Mutating a nanobody against a streptococcal DUF5067 protein

Target, a DUF5067 domain-containing protein from Streptococcus (possibly one domain of it): MKKMLLGGVLFISATTLVACSKSSDEETTTTSIEIIKESSSSKEETSHNLSFDESYTFTEADMHVTGYESTGLKMTIQKPVIDENIDLKEGYPEEEYSKFEGKKALVVTTIVENTSSDYIDLGGWTVLDSEGKTLDYTFTNVSTQPVDGLTSGQKATIVDVYLLSDDNPVTVSYENATWK

Starting nanobody (VHH): QVQLVESGGGLVQAGGSLRLSCAVSGRTDRVNAVGWFRQAPGKEREFVATIEWIDGDTLYADSVKGRFTISRDTAKNMVFLQMNSLKIEDTALYYCAVLSRGLVFLPINELAYAYWGQGTQVTVSS

Predicted complex (target, then binder):
């Protein structure tokens, strides 16, 4: 994982936006002095909502919210599809077969590109059903091999399969971005 | 980047025992399971056993059940394969491999495993 203080410790959001607020931007021009105060440090958008097939490139502002060093990672999550031709049991021993009962293969295809000059670690996606429950990730014959990170300029298409119990819509999130 | 180094291979007579070790280093926070695979000459690499890192759940190929035991020491970042009642058919190059994605189910498909060691040779003689 990244060095971001690894999860266990919650970072203080009170990290003072010290700079803010004082008043310099002078008021000479009245338009100025809107209430920048309480908004400057904590009011910014802490999440991004996208439609499937839209691209999003993570920024330094995102890193300051999440702590993940993904600045320059461009991500496009395609609309997930149910593929009834995938044999979920292939690649698993028979004692695991009951775990696939009542499940459908939900295929999630993500296009990623590292547009930065640095190596970017890839984390895990979170896929939620319509009740907010996390879907289980599984590996199948259509799944791509794992991609743990991207070097500068590298682009990859990642195909993952999740187990879905019904046909309700899902959302797919990565860090502070969510596609639906 | 996870590095894996196997050890403990060697020559043993049928019916004997060996214990393989796999030392895991580097980004050990990316380790969700560690498996053993083996490749005999002229054959495809095949699944032997895997162990989930946190919960310790195990999965074995039918050909080794009852004879092999996988275990791990999370404090030392080590995985072990105790191989008892060895058969000539167990002769192979044995690899450890890391599952770096959080799967609820332990796969036997080698393509799901992201990092691999260089292998340690086990030779079972009659």

Residues are numbered sequentially along each chain, not by an antibody scheme. The site on the target is mostly loop, including G91 to P93, D121, D136 to F139 and Q145 to D148. It also takes in helical E95, E96, K99 and F100 and strand residues D160 and L163. The binder meets it mainly through CDR3, with CDR1 arginines at target D121, CDR2 L59 on target P93 and framework K65 paired with target E95. All structures and changes in binding here are computed, and none has been checked by experiment.

The first candidate carries R101T and N109P in CDR3. Binder R101 rests on target Y137 and forms a salt bridge with D160, while binder N109 lies against target F139. Predicted affinity is about unchanged, so the starting design stays. T101 keeps the Y137 contact without the salt bridge, and P109 makes no steady contact. The pose shifts and binder R27 finds target Y68 and S70, which may offset the losses.

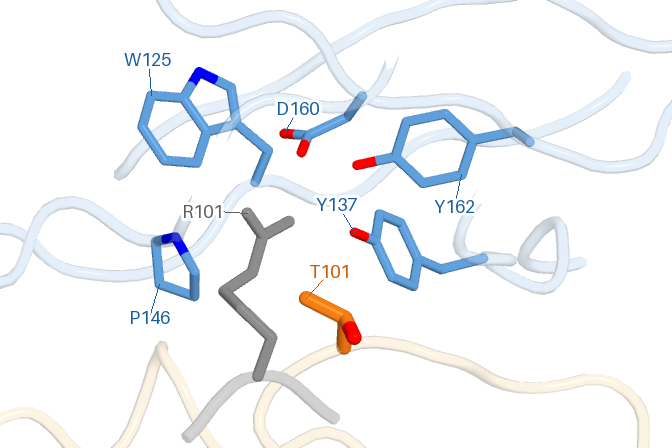
R101T near target Y137 and D160, with the old side chain gray, the new one orange and target residues blue. Each close-up shows one of several predicted models, with close polar atoms joined by dashes; a bond that most other predictions lack is treated as absent in the text.

Next come G102R and A114L, both in CDR3. Binder G102 only grazes target Y137, and binder A114 sits on target P146. Predicted affinity increases, and this becomes the best design so far. Neither new side chain makes more than a light contact, but the pose shifts and binder R30 gains a salt bridge with target D148. The benefit may come from that repositioning, and it cannot be assigned to either mutation.

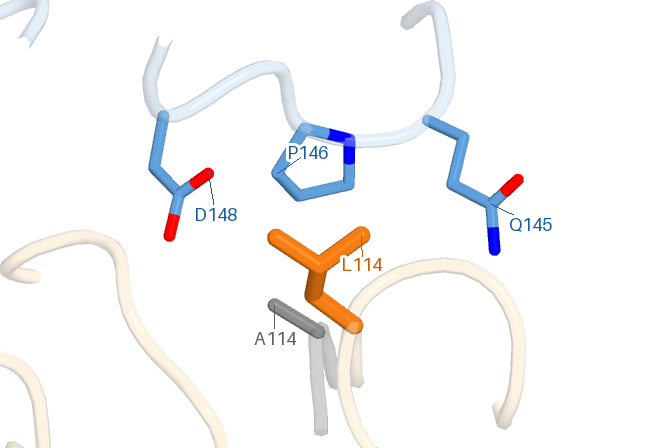
A114L beside target Q145, P146 and D148.

R30K in CDR1 is paired with L59R in CDR2. Binder R30 now forms salt bridges with target D121 and D148, and binder L59 lies on target P93. The pair is expected to leave affinity much as it is and is not kept. K30 preserves the salt bridges, while R59 trades P93 for a salt bridge with target E96. Lysine seems able to supply the charge at position 30, and the exchange at 59 may be roughly even.

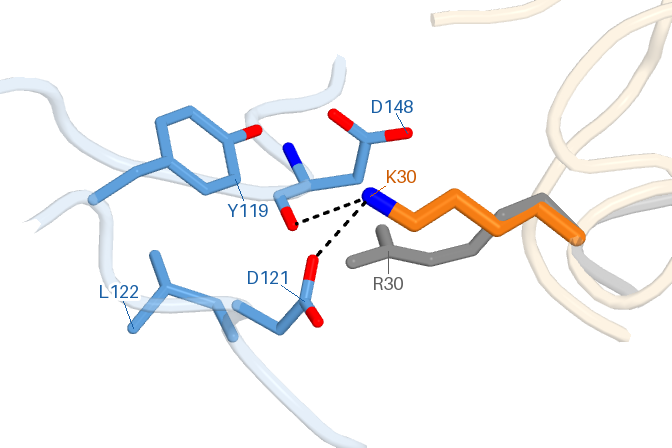
R30K among target Y119, D121, L122 and D148.

The next candidate makes R30Y alone, replacing the binder arginine that links target D121 and D148 and hydrogen bonds to the D148 backbone. Predicted affinity decreases sharply, and the mutation is dropped. Y30 merely brushes D121. A neutral ring cannot form salt bridges, so together with the lysine result this suggests that the aspartates favor a positive partner.

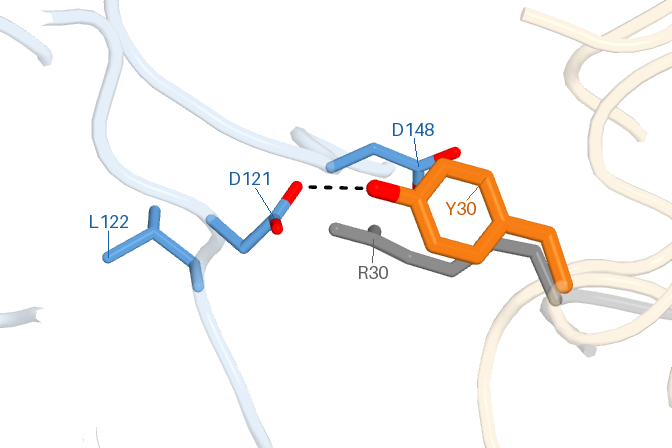
R30Y facing target D121, L122 and D148.

I108F and A112T follow in CDR3. Binder I108 nestles against target G91 and Y92, with a backbone hydrogen bond to G91, and binder A112 touches target F139. The combination is expected to reduce affinity greatly and is set aside. The model cannot place this variant reliably, so there are no new contacts to read. Both replacements are larger, and crowding at either position is a possible cause.

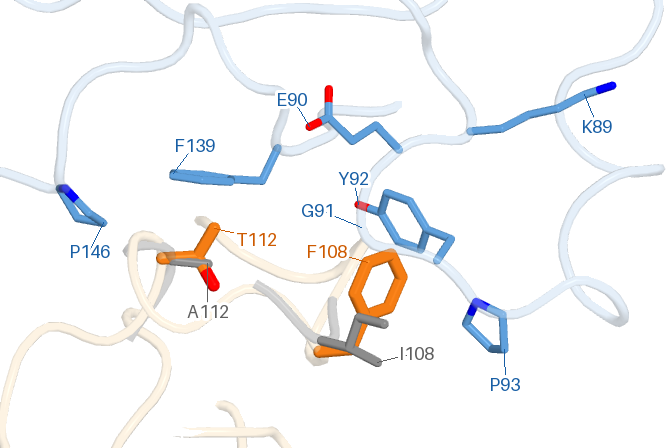
I108F and A112T laid onto the earlier design's pose, near target G91, Y92 and F139.

L103Y changes a binder CDR3 leucine that lies along target Y137 and T138. Predicted affinity increases substantially, making this the best design so far. Y103 keeps those contacts and reaches target F139. Nearby, binder V104 gains a backbone hydrogen bond with target Y137, binder P107 settles on target F139, and binder S100 hydrogen bonds to target D148. The broad ring probably covers this aromatic stretch better than leucine and helps seat the rest of the loop.

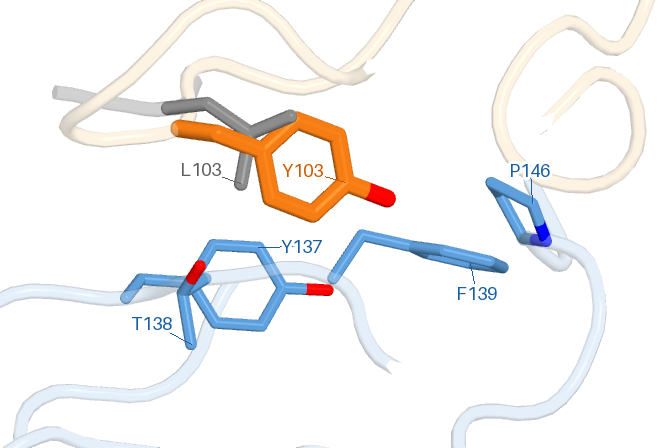
L103Y against target Y137, T138, F139 and P146.

P107L and I108V are then made together. Binder P107 rests on target F139 and binder I108 on target G91. A large decrease in affinity is predicted, and neither is kept. Both new side chains touch the target only lightly, and binder L114 loses a contact with target Q145. This part of CDR3 appears to sit more loosely.

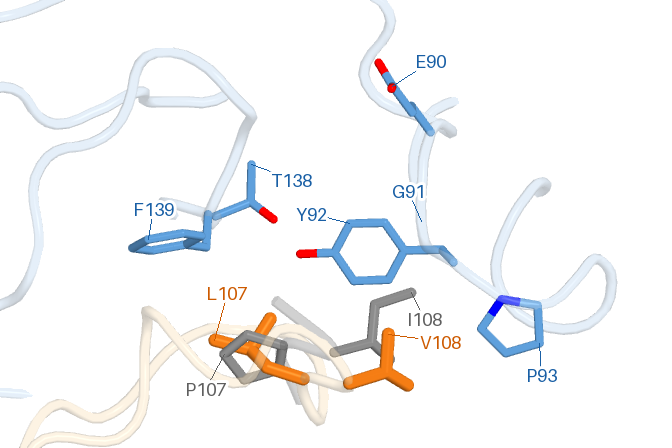
P107L and I108V near target G91, Y92, P93 and F139.

Another candidate makes only P107L, again replacing the binder proline on target F139. This too is expected to reduce affinity strongly and is discarded. L107 contacts target Y92 and F139, though binder L114 again leaves target Q145. Since leucine still reaches the aromatic rings, the cost may lie in giving up proline's restraint on the backbone.

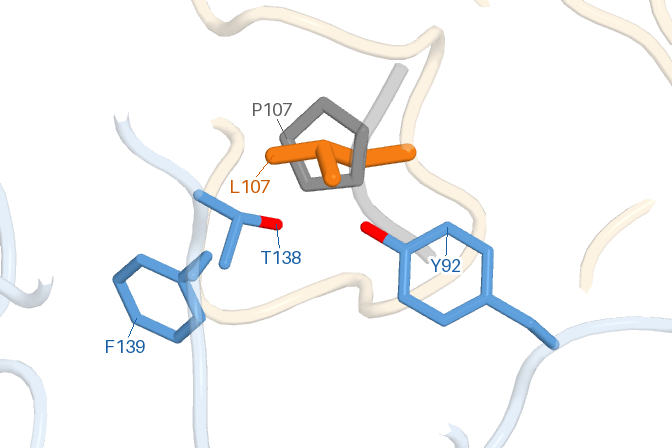
P107L beside target Y92, T138 and F139.

V104T and F105G alter neighbors in CDR3. Binder V104 touches target D136 and pairs its backbone with Y137, while binder F105 lies on target K99 and F100. The pair is expected to enhance affinity and becomes the best design so far. G105 makes only faint contacts, but T104 now occupies the target patch of K99, F100 and L163, keeps the Y137 bond and adds a backbone hydrogen bond to T138. Binder L106 gains a backbone hydrogen bond to target E96, though binder S100 loses its bond to target D148. Removing the ring may let the loop lie closer, but the two mutations are not tested separately.

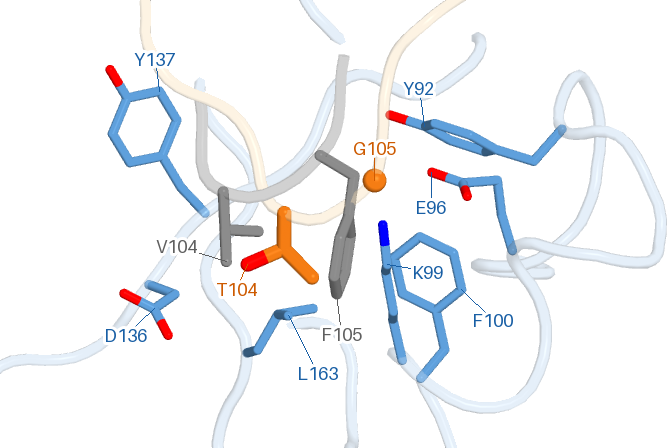
V104T and F105G near target E96, K99, F100, Y137 and L163.

P107L and I108V return on this new background, where binder P107 contacts target Y92 and F139 and binder I108 contacts target G91 and P93. Predicted affinity hardly moves, and the pair is not adopted. The pose shifts, putting L107 on target Y137 and V108 on target G91 and Y92. Binder R101 leaves target Y137, while binder R30 gains contacts at target D121 and L122. The altered pose may compensate for what is lost.

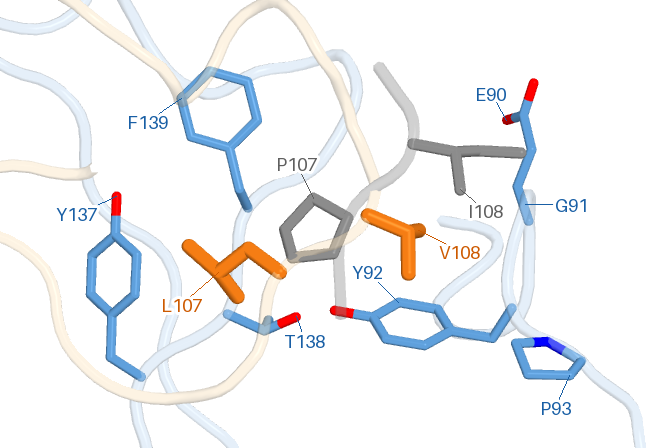
P107L and I108V with target G91, Y92, Y137 and F139.

The next candidate combines T104P with I108V. Binder T104 sits on target K99, F100 and L163 and bonds through its backbone to Y137 and T138, and binder I108 rests on target G91 and P93. Predicted affinity decreases steeply, so both are left behind. P104 touches T138 and makes a backbone hydrogen bond to K99, but loses the Y137 bond and its place in the patch. V108 stays at G91. Binder contacts with target E95 and E96 also disappear, suggesting a disturbance beyond the mutated positions.

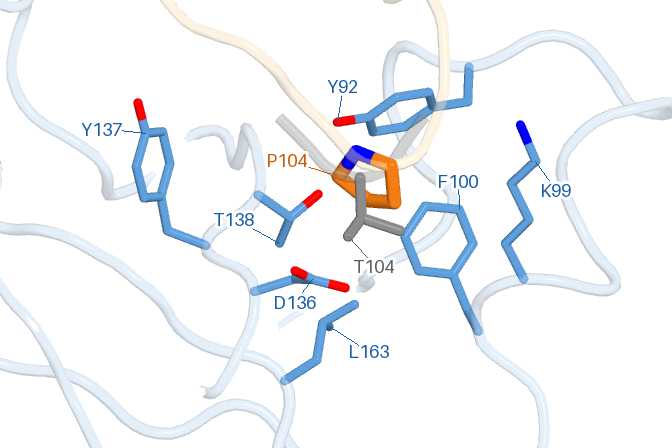
T104P among target K99, F100, Y137, T138 and L163.

T104P is then made alone, removing the same binder threonine from the patch and from its backbone pairing with target Y137. It is expected to reduce affinity markedly and is not kept. P104 lies on target D136 and T138 with a backbone bond to K99, and the Y137 bond is again missing. Proline has no amide hydrogen to donate and restricts the backbone, which probably prevents this pairing.

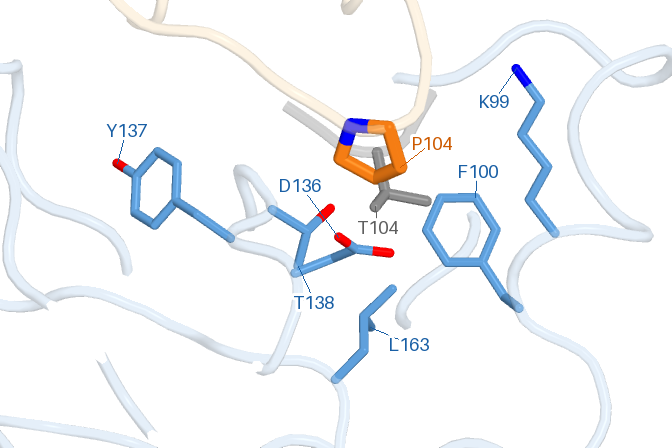
T104P near target D136, Y137, T138 and K99.

A33S in CDR1 now accompanies T104P. Binder A33 has no steady target contact, whereas binder T104 holds the patch and target Y137 and T138. The predicted decrease in affinity is again large, and the candidate is dropped. S33 stays clear of the target, P104 only leans on Y137, and binder L106 loses its bond to target E96. The proline is likely enough to explain the result.

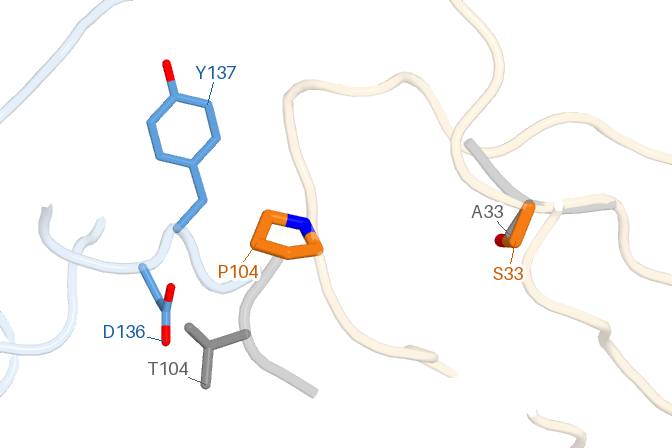
T104P and A33S, with the old binder laid onto the new pose and target D136 and Y137 drawn.

T104P is also paired with P107L, changing both the binder threonine bonded to target Y137 and the binder proline on target Y92 and F139. Predicted affinity falls far below that of the best design so far, which stays. No reliable pose emerges. Moving a proline from 107 to 104 plausibly changes the shape of the whole loop.

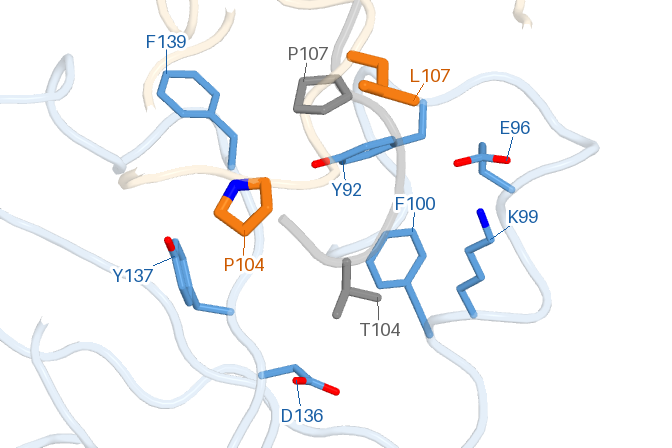
T104P and P107L laid onto the earlier design's pose, near target Y92, F100, Y137 and F139.

P107L is next made by itself on the current background, replacing the binder proline on target Y92 and F139. It is expected to reduce affinity considerably and is set aside. L107 touches the same rings, yet binder R101 and T104 lose hydrogen bonds to target Y137 and T138, and binder I108 leaves target P93. This supports a role for proline in positioning its neighbors, although the shifted pose seen earlier with I108V tolerates its loss.

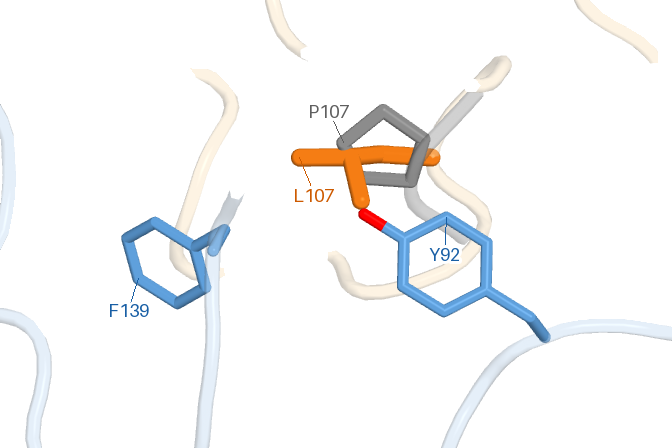
P107L against target Y92 and F139.

A33S is combined with I108V. Binder A33 makes no lasting contact, and binder I108 lies on target G91 and P93. Predicted affinity decreases strongly, and neither mutation is retained. The pose shifts, V108 exchanges P93 for target Y92, and binder R101 leaves target Y137. S33 still makes no steady contact, and other contacts form, so the interface does not clearly explain the size of the drop or which mutation causes it.

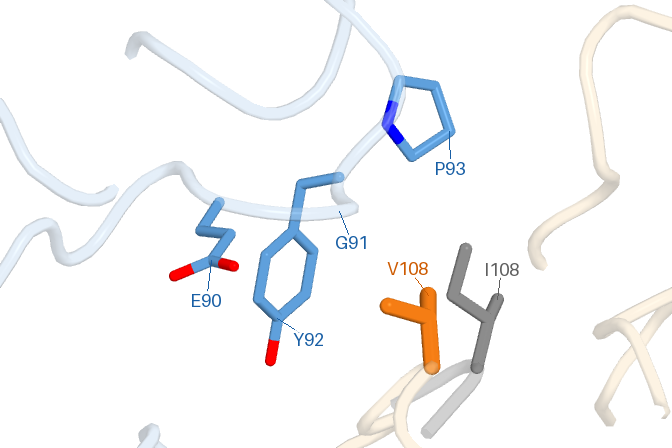
I108V beside target G91, Y92 and P93.

L106Y and I108V come next. Binder L106 bonds through its backbone to target E96, and binder I108 covers target G91 and P93. The pair is expected to reduce affinity severely and is discarded. The variant has no dependable pose. A bulkier residue at 106 might disturb the loop, but its effect cannot be separated from that of the valine.

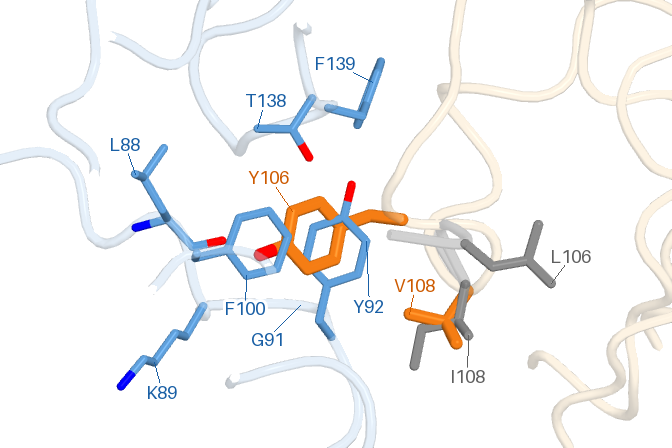
L106Y and I108V laid onto the earlier design's pose, near target G91, Y92, F100 and F139.

L111W and Y115H change the far end of CDR3. Binder L111 contacts target F139, and binder Y115 both rests on and hydrogen bonds to target D148. Predicted affinity decreases, and the best design so far stays. W111 keeps F139 and adds target Q145, while H115 keeps the hydrogen bond but no longer lies against D148. The smaller ring at 115 may cost more than tryptophan adds, or tryptophan may itself fit poorly.

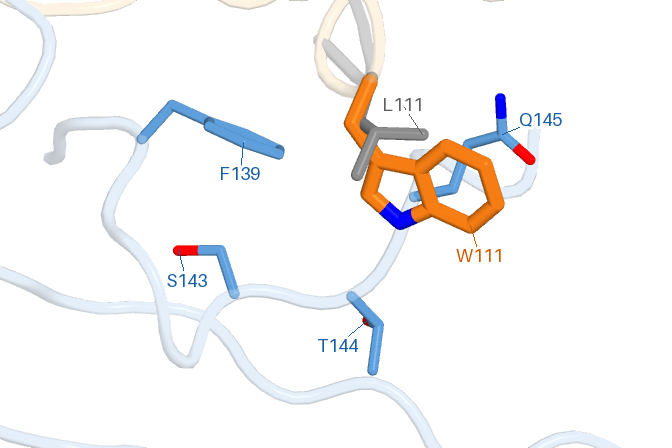
L111W near target F139 and Q145.

The best design overall carries G102R, L103Y, V104T, F105G and A114L. Its modelled interface is confident, and its predicted affinity is far higher than that of the starting nanobody.

Final sequence: QVQLVESGGGLVQAGGSLRLSCAVSGRTDRVNAVGWFRQAPGKEREFVATIEWIDGDTLYADSVKGRFTISRDTAKNMVFLQMNSLKIEDTALYYCAVLSRRYTGLPINELAYLYWGQGTQVTVSS

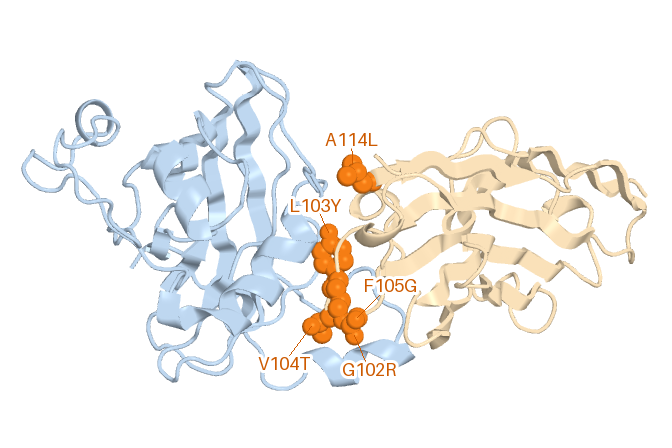
The whole final complex, with the target pale blue, the binder pale orange and side chains that differ from the start as orange spheres.

For this target, the predictions favor a CDR3 that follows target Y137 to F139 closely. Tyrosine at binder position 103 gives the clearest gain. Position 104 needs a residue able to pair its backbone with target Y137, and threonine followed by glycine at 105 does this while reaching target K99, F100 and L163. Proline is favored at binder 107, against target Y92 and F139, and isoleucine is the safest choice at 108, on target G91 and P93. At binder 30 the predictions favor a positive side chain, arginine or probably lysine, for target D121 and D148. The best design also has binder R101 at target D160, binder L111 on target F139, and binder L114 and Y115 at target D148, though none of these is tested alone.

The predictions argue against tyrosine at binder 30, proline at 104 and leucine as a lone replacement at 107. They also disfavor the pairs I108F with A112T, L106Y with I108V, A33S with I108V, and L111W with Y115H, without showing which member is responsible.